# Mutations at a nanobody interface with a NUMOD4 domain-containing protein

One arginine stands out at the target site: in the starting model it touches a leucine and a proline of the binder and forms a salt bridge with an aspartate, all in the CDR3 loop. The target is a NUMOD4 domain-containing protein from Thermoactinomyces, possibly a single domain of it, and the binder is a nanobody. All structures and outcomes are computed rather than measured, so every statement about binding is a prediction from a modelled interface.

Target sequence: MIDRQLLERWEPVKGYEGLYSISNYGRIRREQRVIINIRGNRQVIPEKILRPYYRRGWGKQITLRDRNGKVRTHLVDVLYRKHF

Starting nanobody: QVQLQESGGGLVAAGGSLRLSCAASGNIDDDYIVGWYRQAPGKERELVASILAGRAANYADSVKGRFTISRDNAKNTVYLAMASLKPEDTAVYYCAAVDLDLLPWNGLGESSYDYWGQGTQVTVSS

Here is the predicted structure of the unmutated complex.
Amino acid sequence: MIDRQLLERWEPVKGYEGLYSISNYGRIRREQRVIINIRGNRQVIPEKILRPYYRRGWGKQITLRDRNGKVRTHLVDVLYRKHF
Amino acid sequence: QVQLQESGGGLVAAGGSLRLSCAASGNIDDDYIVGWYRQAPGKERELVASILAGRAANYADSVKGRFTISRDNAKNTVYLAMASLKPEDTAVYYCAAVDLDLLPWNGLGESSYDYWGQGTQVTVSS
């Protein structure tokens, strides 16, 4: 019982599928991906738990870029509630 | 939120050497790609070298073996050491950076870099 209630679960962030995921613990992760460098070689960019930041009067925030290249800043609590 | 400042450009004779510096305001750590671009008069801007912290550097074929990109984490600065300079290396050199957390989908090209310096002129006389 405790193990299931303590297990971290990850969902793709809506609108950022394949790029970022959010967990039931409120953590946001960039997904691992492969890019091609200027020499034509494959380079793995590892997954990473993102570090949110605070702005005066706004609470915990995270900035994400979607598949169209658009950068948006999200309140982490708002993003969390959209998934859990 | 990153500002980049190039320095070290100037006039140098063919066969000479220069070292360009790209100083960053704000932390450019292991989570950034930093690139050096150059633009000669009448030409399109081209990638010269790039470095991902903790990984091998990459170079354009035209500068391989002559140029070296490196990073000094303590000074938050990326360098481009240029040796055996040729008149065709004459250009404005730009430093550019992108945060891996925000890396655009499907590409690592000129438009992928969010931060750009003002440029520094390198002129190689014959």
């Amino acid at each position: 019982m405790i193990d299931r209630q303590l297990l971290e679960r990850w969902e793709p962030v809506k609108g950022y599928e394949g790029l970022y995921s959010i967990s039931n613990y409120g953590r946001i992760r960039r997904e691992q991906r492969v890019i091609i460098n200027i020499r034509g070689n494959r380079q793995v960019i590892p997954e990473k738990i993102l570090r949110p930041y605070y702005r005066r009067g706004w609470g915990k925030q995270i900035t994400l870029r979607d598949r169209n290249g658009k950068v948006r800043t999200h309140l982490v609590d708002v993003l969390y509630r959209k998934h859990f | 939120q990153v500002q980049l400042q190039e320095s070290g450009g100037g006039l140098v004779a063919a066969g000479g050497s220069l070292r360009l510096s790209c100083a960053a305001s704000g932390n450019i750590d292991d989570d950034y790609i930093v690139g050096w671009y150059r633009q000669a008069p009448g030409k399109e801007r081209e990638l010269v070298a790039s470095i991902l912290a903790g990984r091998a550097a990459n170079y354009a074929d035209s500068v391989k073996g002559r140029f070296t990109i490196s990073r000094d984490n303590a000074k938050n600065t990326v360098y481009l050491a240029m040796a055996s300079l040729k008149p065709e290396d004459t250009a404005v050199y730009y430093c550019a950076a992108v945060d891996l957390d925000l890396l655009p989908w499907n590409g690592l090209g000129e438009s992928s870099y969010d931060y750009w310096g003002q440029g520094t002129q390198v002129t190689v006389s014959s």

With each chain numbered sequentially, that arginine is Arg65, and its binder partners are Leu102, Pro104 and Asp114. Binder Asp31 and Asp101 pair with target Arg30 and Lys48, while target Leu19, Ile35, Ile38 and Ile45 offer nonpolar surface. All mutations are in the binder. Each mutant is compared with the working design, the best sequence up to that point.

(1) Leu102 to Ile with Leu103 to Glu ranks far worse. Leu102 originally lies against target Thr63, Leu64 and Arg65, and Leu103 against Arg33 and Ile35. The mutant has no reliable pose, so the effects of altered branching and added charge cannot be traced.

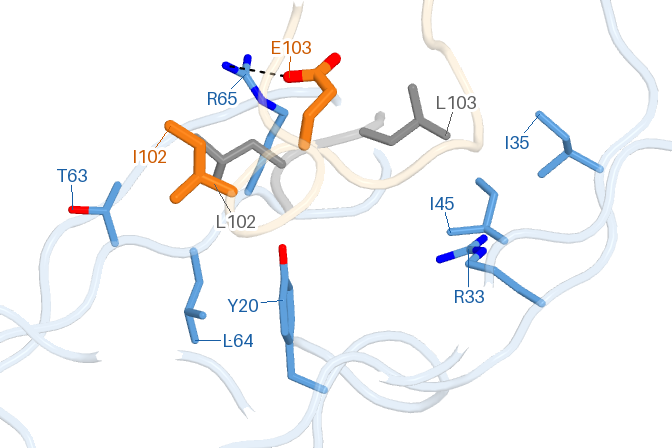
Leu102 to Ile and Leu103 to Glu near target Arg33, Ile35 and Arg65, with old side chains gray, new ones orange and target residues blue. Here and below, any dashes link polar atoms that lie close in one sampled model; some don't hold up in repeat predictions, and the text doesn't count them.

(2) Ala53 to Leu with Trp105 to Tyr ranks better and becomes the working design. Tyr105 keeps the tryptophan's packing against target Leu19 and Arg67, adding a hydrogen bond to Arg67 and a backbone hydrogen bond to Arg33. Position 53 makes no consistent contact either way. The new bonds may explain the gain, but neither mutation is tested alone.

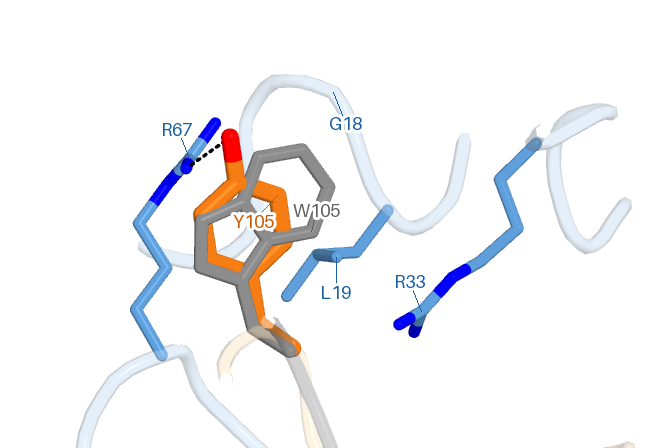
Trp105 to Tyr, with target Leu19, Arg33 and Arg67.

(3) With Gly107 to Ile, the modelled interface improves, and the mutation is kept. Glycine has no stable contact, and isoleucine only grazes target Ile36. Elsewhere, binder Pro104 gains packing against target Leu19 and Asp66 and switches its backbone hydrogen bond from Arg33 to Arg67, while binder Leu100 and Leu103 lose some packing. The benefit may therefore come from a resettled loop.

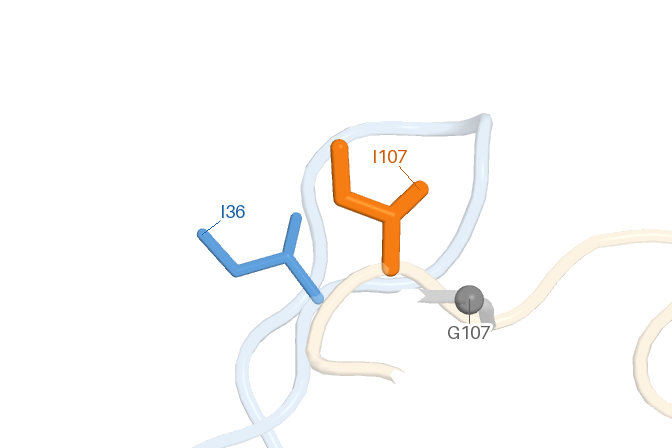
Gly107 to Ile beside target Ile36, with the old binder laid onto the new pose.

(4) Asp114 to Trp ranks worse. The salt bridge to target Arg65 gives way to packing against Arg65 and Val71, and binder Pro104 leaves target Leu19 and Asp66. The added nonpolar contact apparently does not repay these losses.

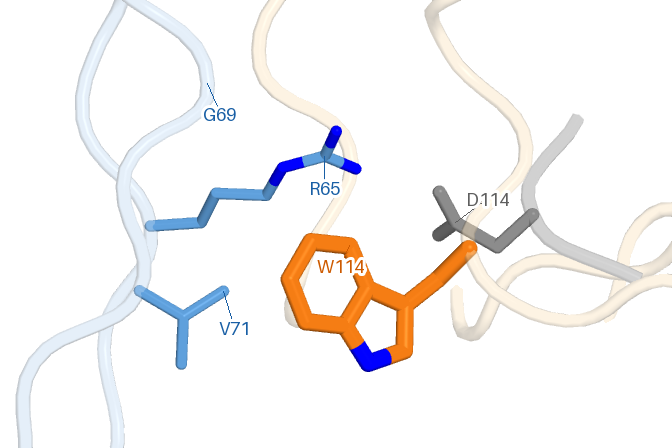
Asp114 to Trp, with target Arg65, Gly69 and Val71.

(5) Asp101 to Trp with Leu102 to Tyr ranks far worse. Trp101 spreads across target Tyr20, Arg30, Leu50, Ile62 and Leu64, but gives up the salt bridges to Arg30 and Lys48. Tyr102 keeps the leucine's contacts except with Leu64. Lost charge pairing is a plausible cause, although the tyrosine may contribute.

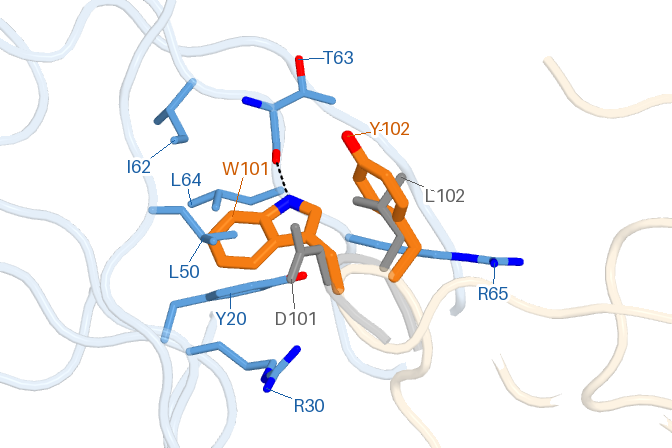
Asp101 to Trp and Leu102 to Tyr, with target Tyr20, Arg30, Leu50 and Arg65.

(6) Under Asp101 to Tyr and Ile107 to Thr, the modelled interface deteriorates sharply. The mutant cannot be placed on the target with confidence. Asp101 holds salt bridges whereas Ile107 hardly meets the target, which points to the missing carboxylate, though position 107 also matters in mutant 3.

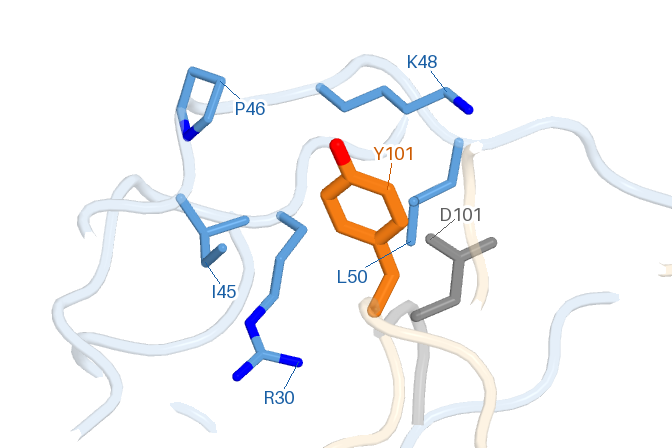
Asp101 to Tyr, with target Arg30, Lys48 and Leu50.

(7) Tyr105 to Pro with Asp114 to Asn ranks far worse. Pro105 rests against target Leu19 but lacks the tyrosine's backbone hydrogen bond to Arg33. Asn114, similar to aspartate in size but neutral, only brushes Arg65. Binder Pro104 also loses contacts, so a constrained backbone and a broken salt bridge may both count.

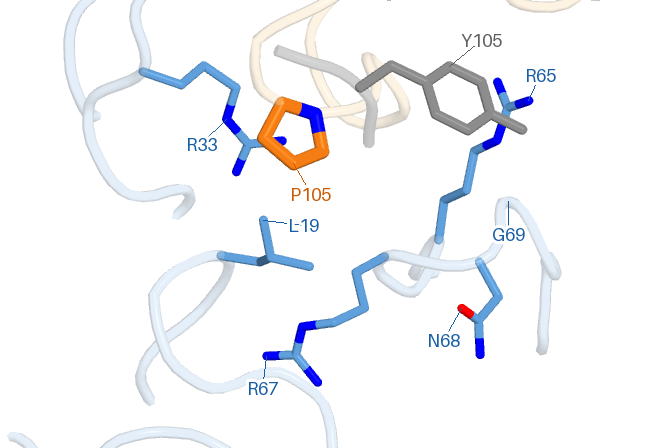
Tyr105 to Pro, with target Leu19, Arg33 and Arg67.

(8) The mutant combining Tyr59 to Phe and Pro104 to Arg ranks worse. Position 59 stays at the fringe of the interface. Arg104 hydrogen-bonds to the backbone of target Arg67 and Asn68, but abandons the proline's packing against Leu19, Asp66 and Arg67. A flexible cation probably suits this arginine-rich patch less well than a compact ring.

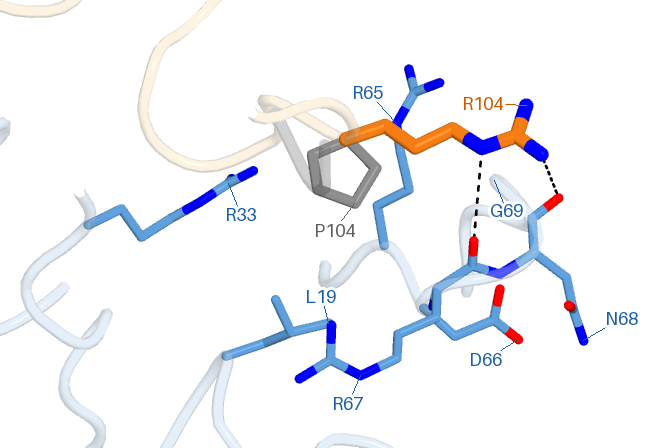
Pro104 to Arg, with target Leu19, Arg65, Arg67 and Asn68.

(9) Leu103 to Lys with Pro104 to Lys ranks far worse. No dependable pose emerges. In the working design these positions contact target Arg33, Arg65 and Arg67, so charge repulsion is a reasonable inference, along with loss of the proline's fit.

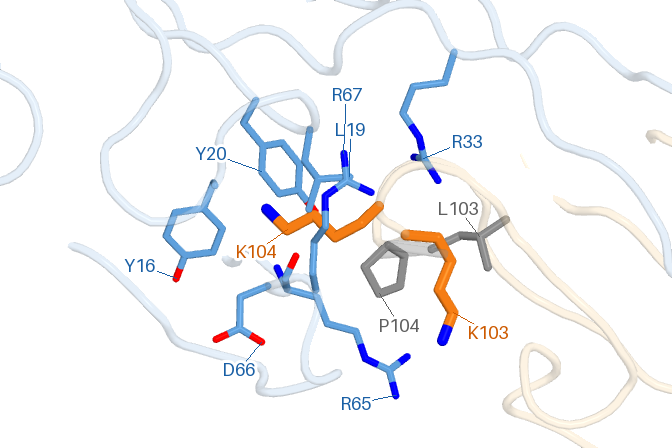
Leu103 to Lys and Pro104 to Lys, laid onto the earlier design's pose, with target Arg33, Arg65 and Arg67.

(10) Tyr32 to Trp with Arg55 to Gly leaves the ranking about level and is not adopted. Neither aromatic residue at 32 engages the target consistently, and glycine at 55 removes only a glancing contact with target Pro46. Both positions appear peripheral.

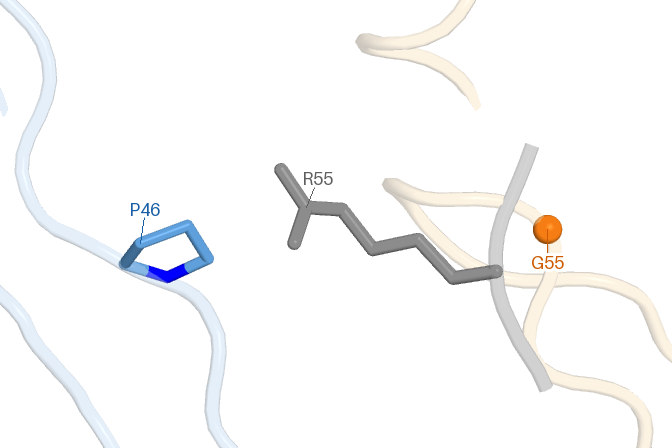
Arg55 to Gly, with target Pro46.

(11) With Asp114 to Phe, the modelled interface deteriorates. The ring lies against target Val71, but the salt bridge to Arg65 is gone, and binder Pro104 again leaves target Leu19 and Asp66. As with tryptophan, aromatic packing seems a poor exchange for charge here.

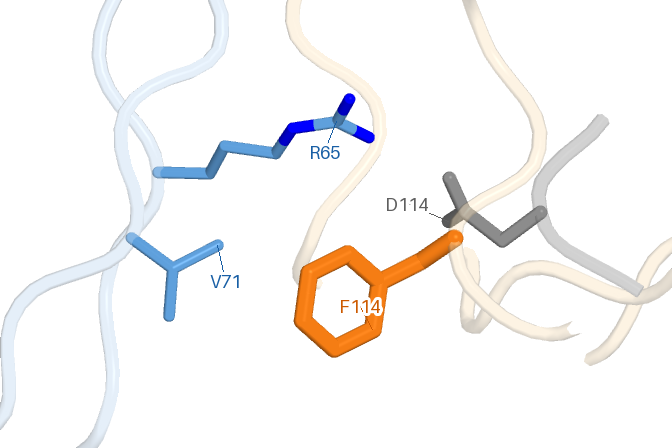
Asp114 to Phe, with target Arg65 and Val71.

(12) Tyr59 to Trp with Asp114 to His ranks worse. Trp59 turns a marginal contact with target Arg39 into a backbone hydrogen bond, while His114 scarcely reaches Arg65. The result fits the loss of the salt bridge, although the pair does not isolate it.

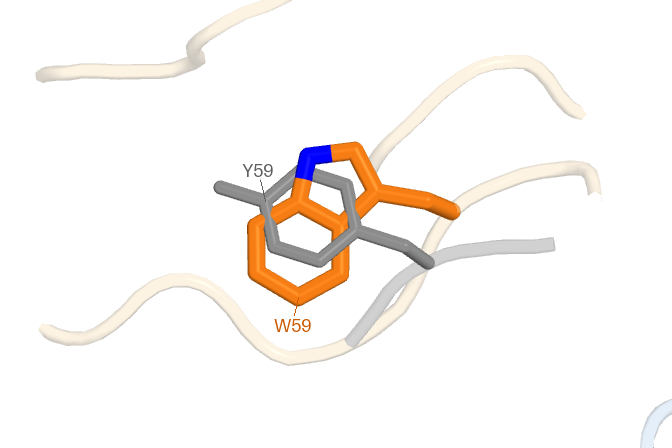
Tyr59 to Trp, with no target residue close enough to be drawn.

(13) Tyr59 to His ranks about the same, and the working design stands. His59 also gains a backbone hydrogen bond to target Arg39, which tyrosine only skims. An extra bond at this edge brings no evident predicted benefit.

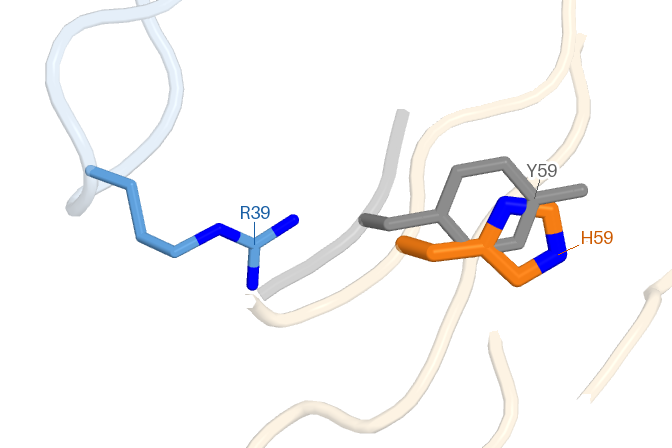
Tyr59 to His, with target Arg39.

(14) Leu102 to Trp with Asn106 to Tyr ranks far worse. In the working design, Asn106 hydrogen-bonds to target Arg33 and pairs backbone to backbone with Ile36, while Leu102 lies along Thr63 to Arg65. Large rings could disturb either arrangement, but the mutant's pose is too uncertain to show which.

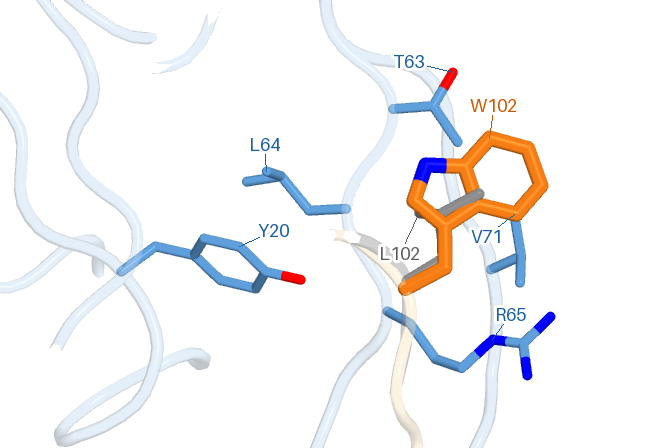
Leu102 to Trp, with target Thr63, Leu64 and Arg65.

(15) Leu102 to Lys with Leu108 to Ile leaves the ranking essentially unchanged and is not kept. Lys102 loses target Leu64 but retains packing against Thr63 and Arg65 and the backbone bond to Arg65, perhaps because its aliphatic stem mimics leucine. Ile108 loses target Asn37 but preserves packing against Ile35 and backbone bonds with Ile36 and Ile38. Opposing effects could be cancelling.

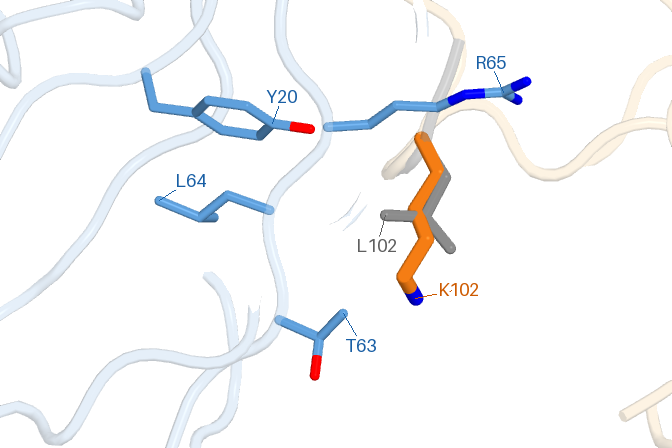
Leu102 to Lys, with target Thr63, Leu64 and Arg65.

(16) With Leu103 to Thr and Asp114 to Val, the modelled interface deteriorates greatly. Thr103 keeps the backbone bond to target Arg33, but Val114 makes only faint contact with Arg65 and Val71. Besides the salt bridge at 114, those from binder Asp31 to target Arg30 and from binder Asp101 to target Lys48 disappear, suggesting a wider disturbance.

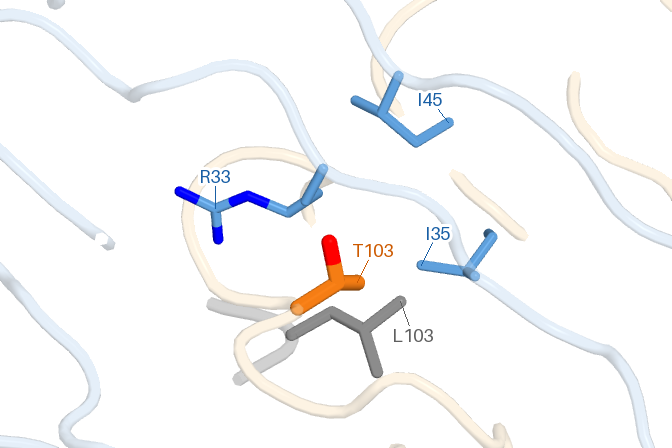
Leu103 to Thr, with target Arg33, Ile35 and Ile45.

(17) Asp101 to Gln with Leu102 to Gln ranks far worse. The model yields no trustworthy pose. Glutamine can form hydrogen bonds, but it offers neither the charge that pairs with target Arg30 and Lys48 nor leucine's nonpolar surface, and either loss may matter.

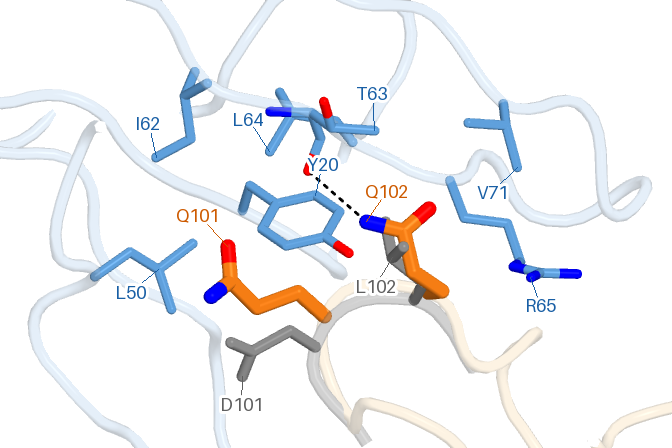
Asp101 to Gln and Leu102 to Gln, with target Tyr20, Leu50, Leu64 and Arg65.

(18) Pro104 to Glu ranks far worse. Close packing gives way to tenuous contacts along target Arg65 to Gly69. Binder Tyr105 and Asn106 also lose their backbone bonds to target Arg33 and Ile36, respectively. Since an acid fares badly even among these arginines, the proline's value probably lies in its shape and rigidity.

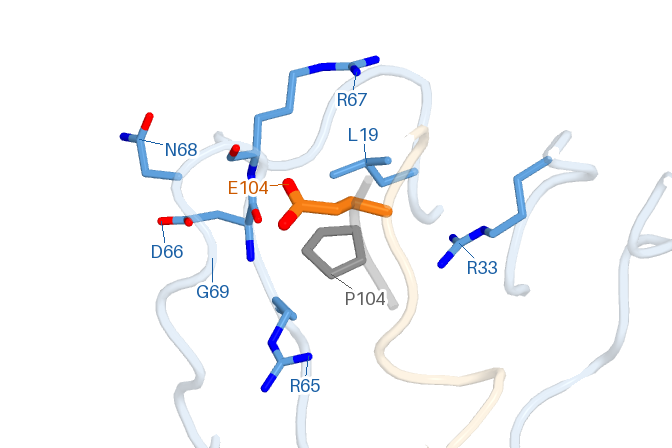
Pro104 to Glu, with target Leu19, Arg33, Arg65, Asp66 and Arg67.

(19) Tyr59 to Phe with Leu108 to Ile ranks better, and both mutations are kept. Phe59 loses the slight contact with target Arg39. Ile108 gives up target Asn37 while keeping Ile35 and the backbone bonds with Ile36 and Ile38. These contacts do not explain the gain. Isoleucine's preference for extended backbones might help, but neither mutation is tested alone.

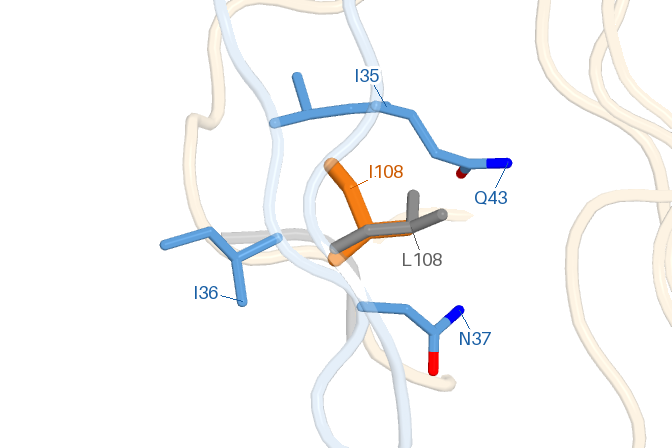
Leu108 to Ile, with target Ile35, Ile36 and Asn37.

Mutant 19 is the best design overall and ranks far better than the start, with a confidently predicted interface. It carries Ala53 to Leu, Tyr59 to Phe, Trp105 to Tyr, Gly107 to Ile and Leu108 to Ile. In its model, Leu53 rests against target Pro46, and Tyr105 retains only its backbone bond to target Arg33.

Final nanobody: QVQLQESGGGLVAAGGSLRLSCAASGNIDDDYIVGWYRQAPGKERELVASILLGRAANFADSVKGRFTISRDNAKNTVYLAMASLKPEDTAVYYCAAVDLDLLPYNIIGESSYDYWGQGTQVTVSS

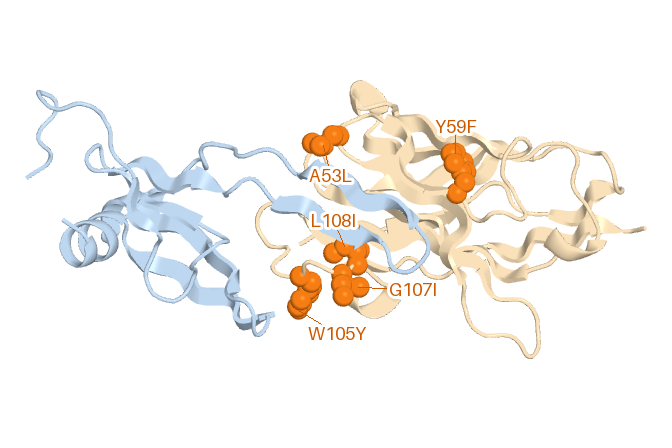
The final complex, with the target pale blue, the binder pale orange and side chains that differ from the start as orange spheres.

The predictions favor a binder that meets this basic surface with precisely placed acids: Asp31 and Asp101 facing target Arg30 and Lys48, and Asp114 facing Arg65. Single mutations support Asp114 directly. Asp101 is changed only in pairs, always at large cost, and the case for Asp31 rests on contacts alone.

They also favor a CDR3 that presents its backbone to target Arg33, Ile36, Ile38 and Arg65. The preferred loop has leucine at 102 and 103, a rigid proline at 104, tyrosine at 105, a small polar asparagine at 106, and isoleucine at 107 and 108. Lysine at 102 is tolerated alongside Ile108, and the peripheral positions 32, 55 and 59 accept some change. The changes to avoid, on these predictions, are trading salt bridges for aromatic bulk or neutral groups, replacing Pro104 with a residue of either charge and, less certainly, placing large rings at 102 or 106.